A binder for this site on the DUF982 domain-containing protein of the Rhizobium/Agrobacterium group had to cope with mixed chemistry. The largely helical surface placed leucines and valines beside acidic side chains, a lysine, a histidine and small hydroxyl groups. All structures here, and all gains and losses in binding, were computational estimates rather than measurements.

Target sequence: MSVVVTTSASWRAPVLIRIGFGSSEAVRSPSEALDYLVERWPREVGDHHKIALHKCLVATTGAIPVEVAREAFISAAIEAYVLA

Starting binder sequence: SLAARRRMKRMILRELLTPLRVILRRIQEARAAGESGSPEGIQLRASYAHIARLFSRVVDAPDDQ

In silico complex, binder last:
């Protein structure tokens, strides 16, 4: 089984985001990023949001490096104007 | 309507994310216990892959007409 799920792997550095008027929040992993992308993301969906959903999901399976998902998540955060 | 379809899509993604989260945790627990190759460990990964494929299909589904 070459595709072994590496599910709790964290990014070397968190991504800081701010949604609305609250304090910034640290997102530390592709799994955590999926929670934000699905449940808390601004309504307007864009191309980078879709890419981030896919990359973060695939990273939870271990099929791509978690740092690739980090880059995709940052791009989605920039697109949504939530990067702190 | 478009808004209703987008709400439905988000609801479905949320519903799929719940079991993905639970199964992921159990896969990690099995790995920590050295049980990834057990019948349960194999079934957990198969279930994860199945639900992940459904999630991907929903992400890719068009949400406008």
């Amino acid at each position: 089984m070459s595709v072994v799920v590496t599910t709790s792997a964290s990014w070397r550095a968190p991504v800081l985001i701010r949604i609305g008027f609250g304090s910034s929040e640290a997102v530390r992993s592709p799994s955590e990023a999926l929670d934000y992308l699905v449940e808390r993301w601004p309504r307007e969906v864009g191309d980078h949001h879709k890419i981030a959903l896919h990359k973060c999901l695939v990273a939870t399976t271990g099929a791509i490096p978690v740092e690739v998902a980090r880059e995709a998540f940052i791009s989605a955060a920039i697109e949504a104007y939530v990067l702190a | 309507s478009l808004a209703a379809r987008r709400r439905m899509k988000r609801m479905i993604l949320r519903e799929l994310l719940t079991p993905l989260r639970v199964i992921l945790r159990r896969i990690q627990e099995a790995r920590a216990a050295g049980e990834s190759g057990s019948p349960e460990g194999i079934q957990l990964r198969a279930s994860y892959a199945h639900i992940a494929r459904l999630f991907s299909r929903v992400v890719d589904a068009p949400d406008d007409q």

The starting design was a 65-residue minibinder. On its first helix, L13 and L17 lay against target V38, and R21 formed salt bridges with target D35 and E39. On its second, F55 and V59 covered the area around target L53, while Y48 and D60 made hydrogen bonds to target T60 and H54, respectively. A script chose the replacements, all in the binder. Each trial was made from the working design, the best so far, and its replacements were discarded unless described as kept.

## Trial 1

Computationally, the binder carrying A52V and D60Y bound far less favorably than the working design. On helix 2, valine retained alanine's contact with target L57. Tyrosine rested against target H54 without the hydrogen bond that aspartate had made, and binder V59 lost touch with that histidine. Losing these interactions may have hurt, although the extra bulk at position 52 could also have contributed.

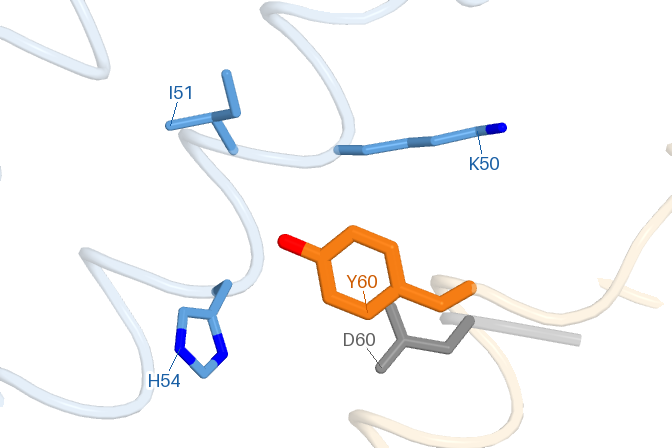
D60Y near target K50, I51 and H54, with the old side chain gray, the new one orange and target residues blue. In every panel, a dashed line is a polar contact in that particular model; only those that persist from model to model count as bonds in the text.

## Trial 2

For the F55D, S56V variant, the interface was predicted to bind far worse. Binder F55 had nestled among target V38, L53 and L57, whereas S56 only grazed target H54 and L57. The variant could not be placed reliably. A carboxylate is costly to bury among hydrocarbon side chains, which made F55D the likelier cause, though it was not tested alone.

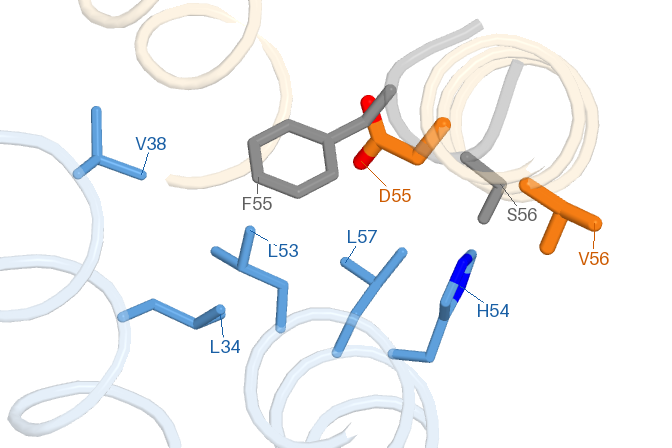
F55D and S56V overlaid on the earlier pose, with target V38, L53, H54 and L57.

## Trial 3

In models of the complex, the L24W, S56G variant bound much less favorably than the working design. Binder L24, on helix 1, had lain against target T7 and T60, and S56 had skimmed target H54 and L57. The binder adopted another pose, in which neither new residue held a contact. The contacts did not reveal why it moved.

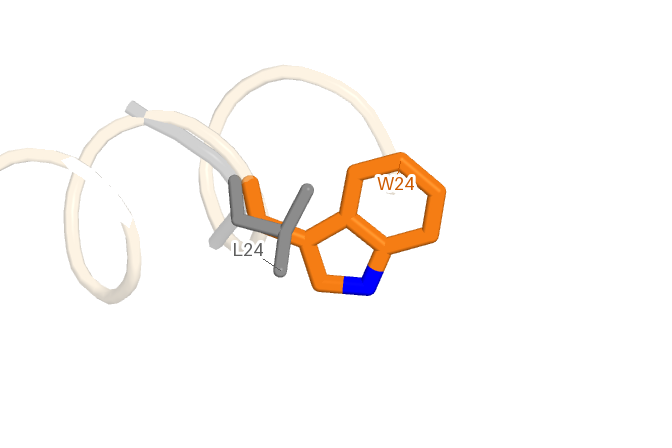
L24W, with the old binder overlaid on the new pose and no target residue near enough to draw.

## Trial 4

Following R10E and A52E, the computed complex was far less stable. Binder R10 had brushed target V38 and R43, and A52 had sat against target L57. The binder settled elsewhere, with neither glutamate engaged. Plausibly, E10 was repelled by the acidic region around target E39, or E52 put a charge where a methyl group had suited the leucine.

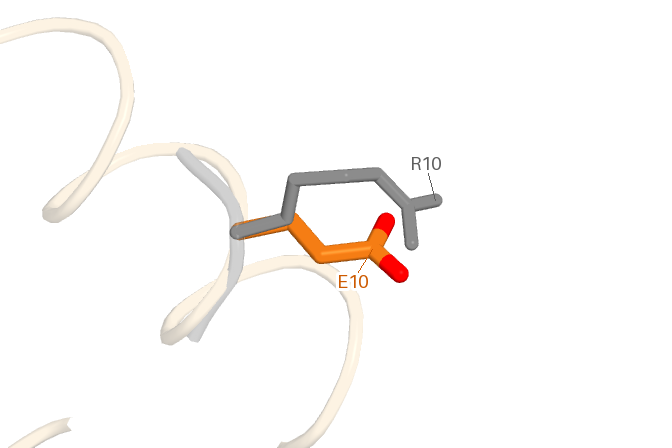
R10E, with the old binder overlaid on the new pose and no target residue in range.

## Trial 5

Together, R14Q, L24I, Q28E and R45E were predicted to make the binder bind far worse. R14 had leaned on target E39, L24 had met target T7 and T60, Q28 had grazed target T7 and S8, and R45 had no lasting contact. None of the new residues engaged the target. The pose shifted, separating binder L13 from target V38, and binder V59 and D60 from target H54. The substantial loss of positive charge may have mattered beside the target's acidic residues.

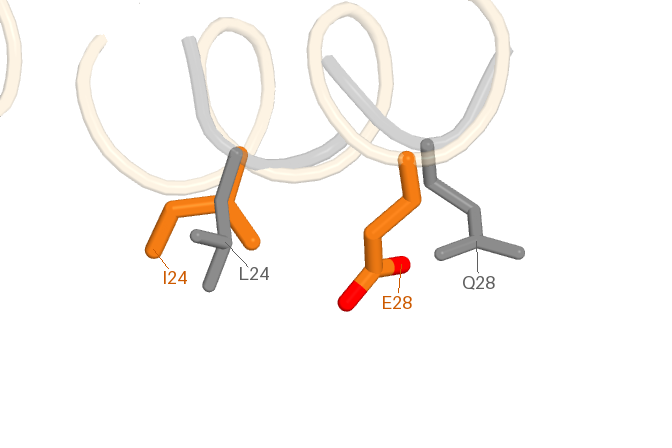
L24I and Q28E, with the old binder overlaid on the new pose and no target residue in range.

## Trial 6

Computationally, the binder carrying L17R, R21K, R31P and F55L bound far less well than the working design. No dependable pose emerged. L17R put a charge where leucine had covered target L34 and V38, and F55L shrank the side chain facing target V38, L53 and L57. R21K retained the charge that had paired with target D35 and E39 but shortened its reach. R31P, at the fringe near target V4 to T7, introduced a helix-breaking residue. Any of these could have contributed.

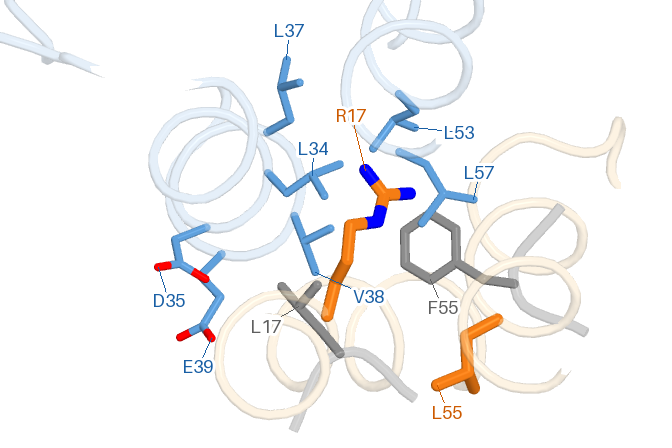
F55L and L17R overlaid on the earlier pose, with target L34, D35, V38, L53 and L57.

## Trial 7

For the L13D, L20M, R31M, A52G variant, predicted binding was much worse, and the binder's position was uncertain. L13D set an acid where leucine had met target V38, and A52G removed the methyl group touching target L57. Binder L20 and R31 had made only glancing contacts, with target L57 and V4 to T7, respectively. The loss of nonpolar contact at positions 13 and 52 offered a plausible explanation.

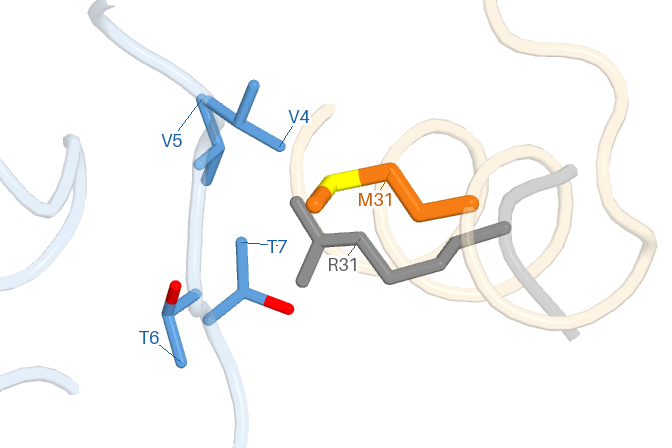
R31M overlaid on the earlier pose, with target V4, V5, T6 and T7.

## Trial 8

In modelling, the L13M, Q28Y variant bound far less favorably than the working design. Binder L13 had rested on target V38, while Q28 had only skirted target T7 and S8. The variant found no reliable placement. Methionine preserved the nonpolar character of position 13, so leucine's shape may have mattered, or tyrosine may have crowded the edge of the site.

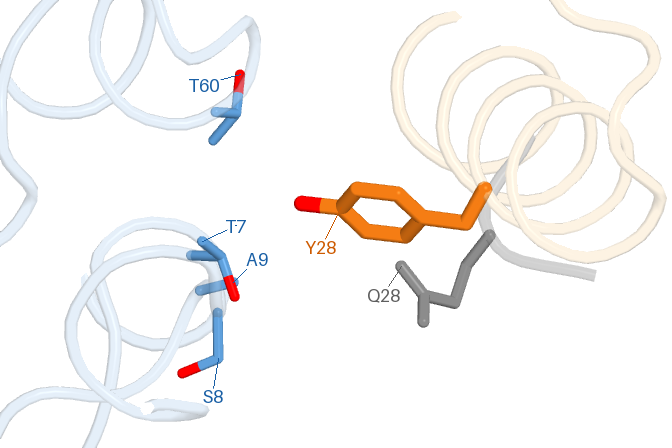
Q28Y near target T7, S8, A9 and T60.

## Trial 9

Following M8R and L24W, the complex was predicted to be more stable, and both replacements were kept in the new working design. Position 8 had no persistent contact before or after. At position 24, leucine's contacts with target T7 and T60 gave way to tryptophan lying against target T61, whose methyl group could suit a broad ring.

Binder R14 gained a salt bridge with target E39, L20 settled against target L57, and R21 formed a hydrogen bond to the backbone of target S31. In exchange, R21 released target E39, L17 left target V38, and Y48 lost its hydrogen bond to target T60. L24W had also been part of the loss in trial 3, so its effect apparently depended on the accompanying replacement.

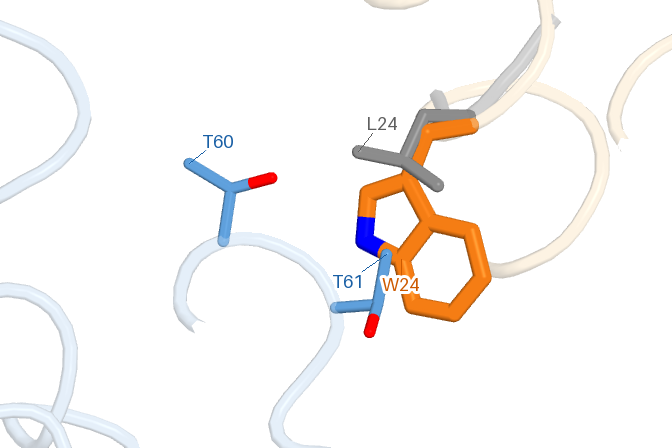
L24W near target T60 and T61, with the old binder overlaid on the new pose.

## Trial 10

R31A and S56G were predicted to leave the binder binding far worse. R31 had no regular partner on the target, and S56 merely grazed target H54. The variant took a different pose, with neither new residue in contact. So little direct contact was at stake that the interface did not explain the size of the loss.

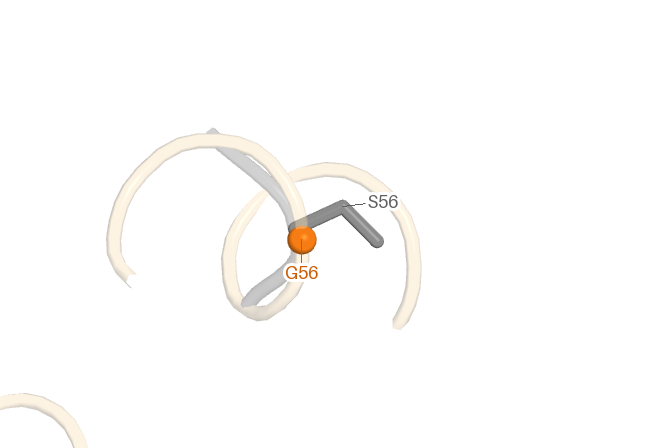
S56G, with the old binder overlaid on the new pose and no target residue in range.

## Trial 11

Computationally, the binder carrying R8Q, W24N, R31E and S47A bound much less favorably than the working design. Asparagine traded tryptophan's contact with target T61 for a hydrogen bond to target T7. E31 newly brushed target V5 and T6, while positions 8 and 47 stayed out of contact. As the pose shifted, binder Y48 regained its hydrogen bond to target T60, but R21 lost its bond to the target S31 backbone. The new polar contacts apparently did not compensate for losing the ring, the positive charge or both.

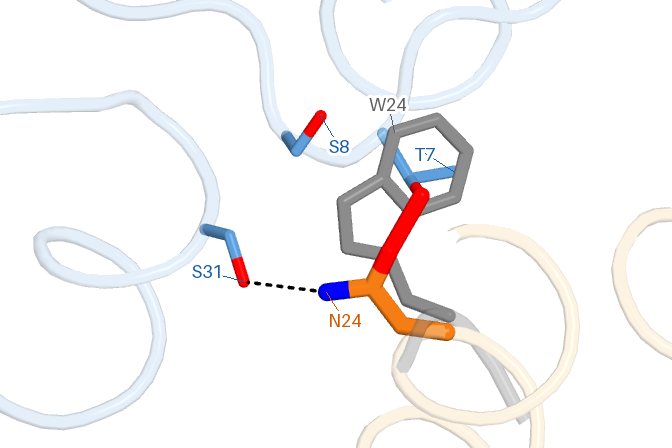
W24N near target T7, S8 and S31, with the old binder overlaid on the new pose.

## Trial 12

For the R6E, R14E, L20Y, W24V variant, the modelled interface bound far worse. Binder R6 had made a hydrogen bond to the backbone of target R43, R14 had paired with target E39, and L20 and W24 had met target L57 and T61, respectively. All these contacts vanished in a different pose. R14E would have set like charges face to face in the old pose, a likely penalty that could not be separated from the other replacements.

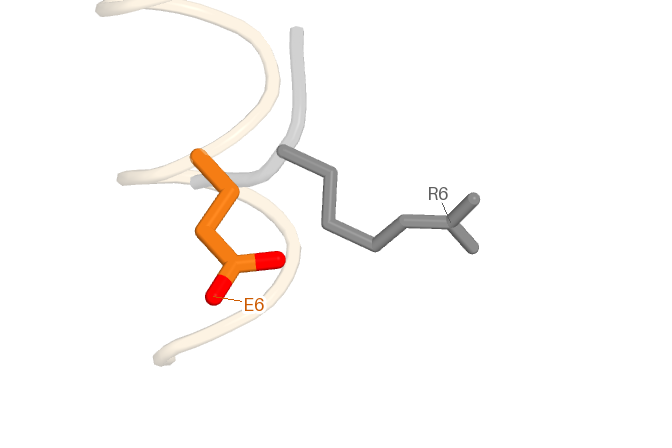
R6E, with the old binder overlaid on the new pose and no target residue in range.

## Trial 13

In models of the complex, the L13Y, W24Y variant bound far less favorably than the working design. The original side chains had lain against target V38 and T61, respectively, and the variant had no well-defined pose. Tyrosine may have been too bulky at position 13 or covered too little at 24. Every variant replacing L13 had lost, though always with other changes present.

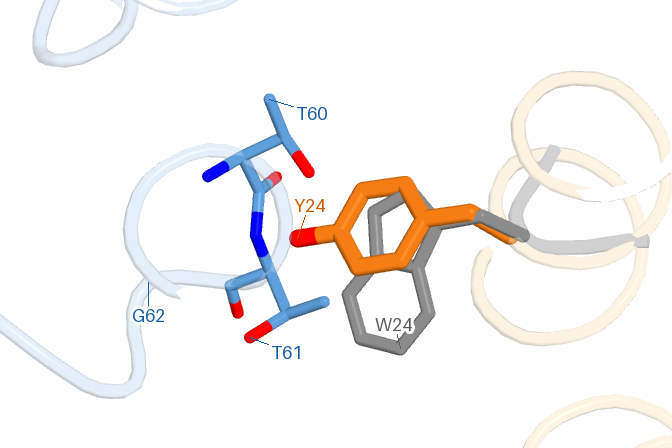
W24Y overlaid on the earlier pose, with target T60, T61 and G62.

## Trial 14

Following E40R and S56G, the computed complex was less stable. The binder changed pose, and R40 on helix 2 lightly touched target T61, where glutamate had made no lasting contact. Glycine lost serine's faint contact with target H54. These marginal changes did not account for the rearrangement.

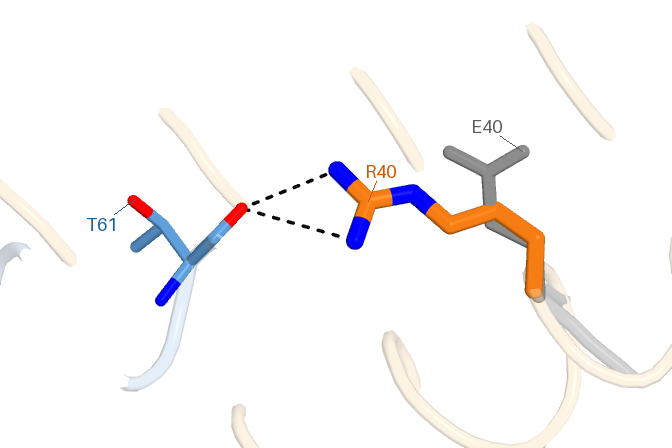
E40R near target T61, with the old binder overlaid on the new pose.

## Trial 15

The combination of R6E, V59N, D60F and A61L was predicted to bind the target far worse. Binder V59 had fitted against target K50, L53 and H54, D60 had bonded to target H54, and A61, in the following loop, had grazed target K50. R6 had held the target R43 backbone. In the new pose, none of the replacements made contact. Making position 59 polar and 60 nonpolar probably mismatched the surface around target H54, though R6E may also have contributed.

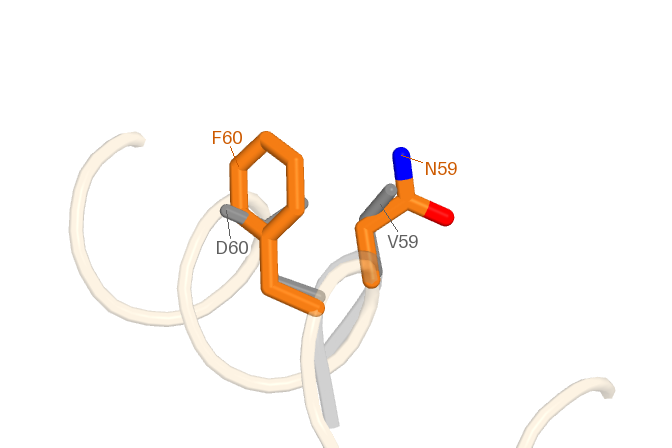
V59N and D60F, with the old binder overlaid on the new pose and no target residue in range.

## Trial 16

Computationally, the binder carrying I12R, P19R, I23L and S56G bound far more favorably than the working design and took its place, with all four replacements kept. Positions 12, 19 and 23 on helix 1 made no consistent target contact before or after, and G56 grazed target H54 as serine had.

The contacts therefore did not explain the gain. Removing a proline may have steadied the helix, leucine favors helices more than isoleucine does, and the added arginines may have complemented the target's acidic patch. S56G had appeared in three losing variants, so it was evidently tolerable in this setting, without being shown to help.

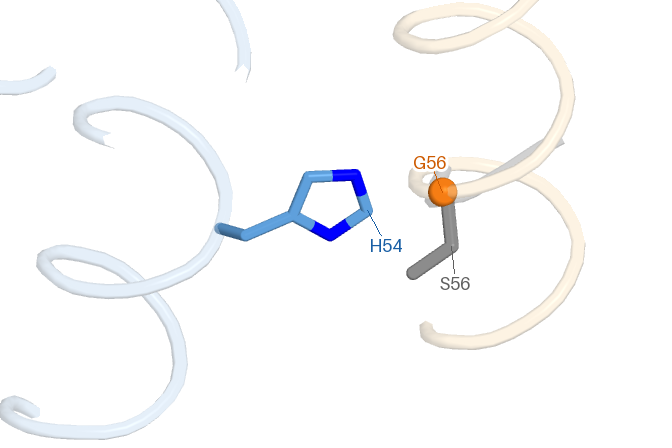
S56G near target H54.

## Trial 17

For the W24H, R25A, F55W, G56S variant, the interface was predicted to bind worse. Histidine exchanged tryptophan's contact with target T61 for packing and a hydrogen bond at target T6. W55 retained phenylalanine's contacts with target L53 and L57, also reached target L34 and V38, and bonded to the target L53 backbone. Position 25 stayed out of contact, and position 56 still skimmed target H54. Losing W24 or the charge of R25 may have outweighed the broader contact at 55, but no replacement was isolated.

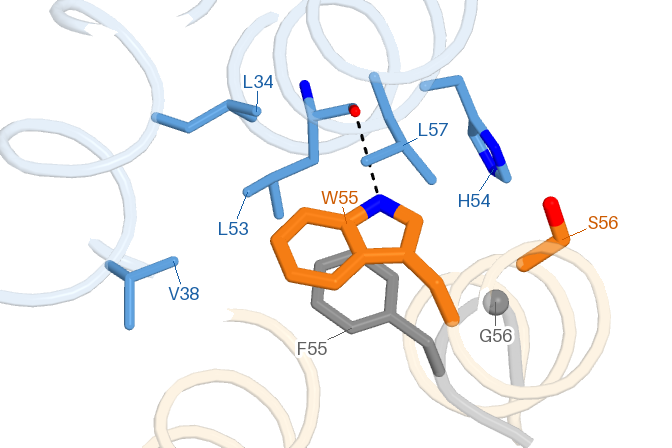
F55W and G56S with target L34, V38, L53, H54 and L57.

## The final design

The best design overall came from trial 16 and carried M8R, I12R, P19R, I23L, L24W and S56G. It was predicted to bind far better than the starting design, with a confidently modelled interface.

Final binder sequence: SLAARRRRKRMRLRELLTRLRVLWRRIQEARAAGESGSPEGIQLRASYAHIARLFGRVVDAPDDQ

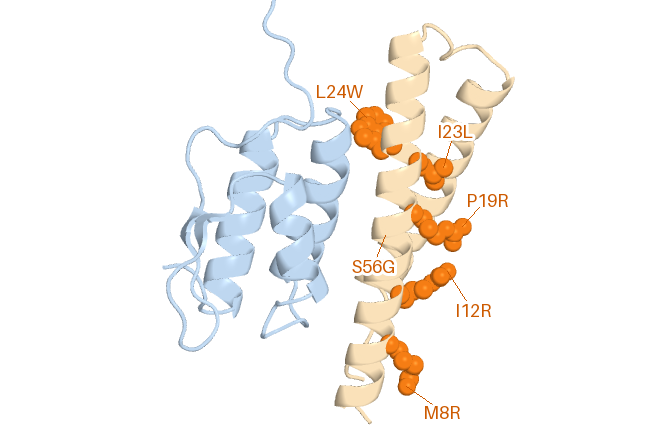
The whole final complex, with the target pale blue, the binder pale orange and the side chains differing from the start shown as orange spheres.

## What the target wanted

The predictions favored a nonpolar center, with binder L13 on target V38, L17 on target L34, L20 on target L57, and F55 on target L53 and L57. Beside it, they favored arginines facing the target's acids: binder R10 paired with target E44, R14 with target E39, and R21 with target D35, while also bonding to target S31. At one end, the aromatic rings of binder W24 and Y48 covered target T61. At the other, binder V59 fitted against target K50, L53 and H54, and D60 supplied a hydrogen-bond partner for that histidine.

Away from the contacts, the favored design had more positive charge and no proline in its first helix. The predictions argued against charges in the nonpolar center, acids at binder positions 10 and 14, smaller side chains in place of W24, and giving up the D60 hydrogen bond. Since every trial combined replacements, these preferences remained inferences about individual positions.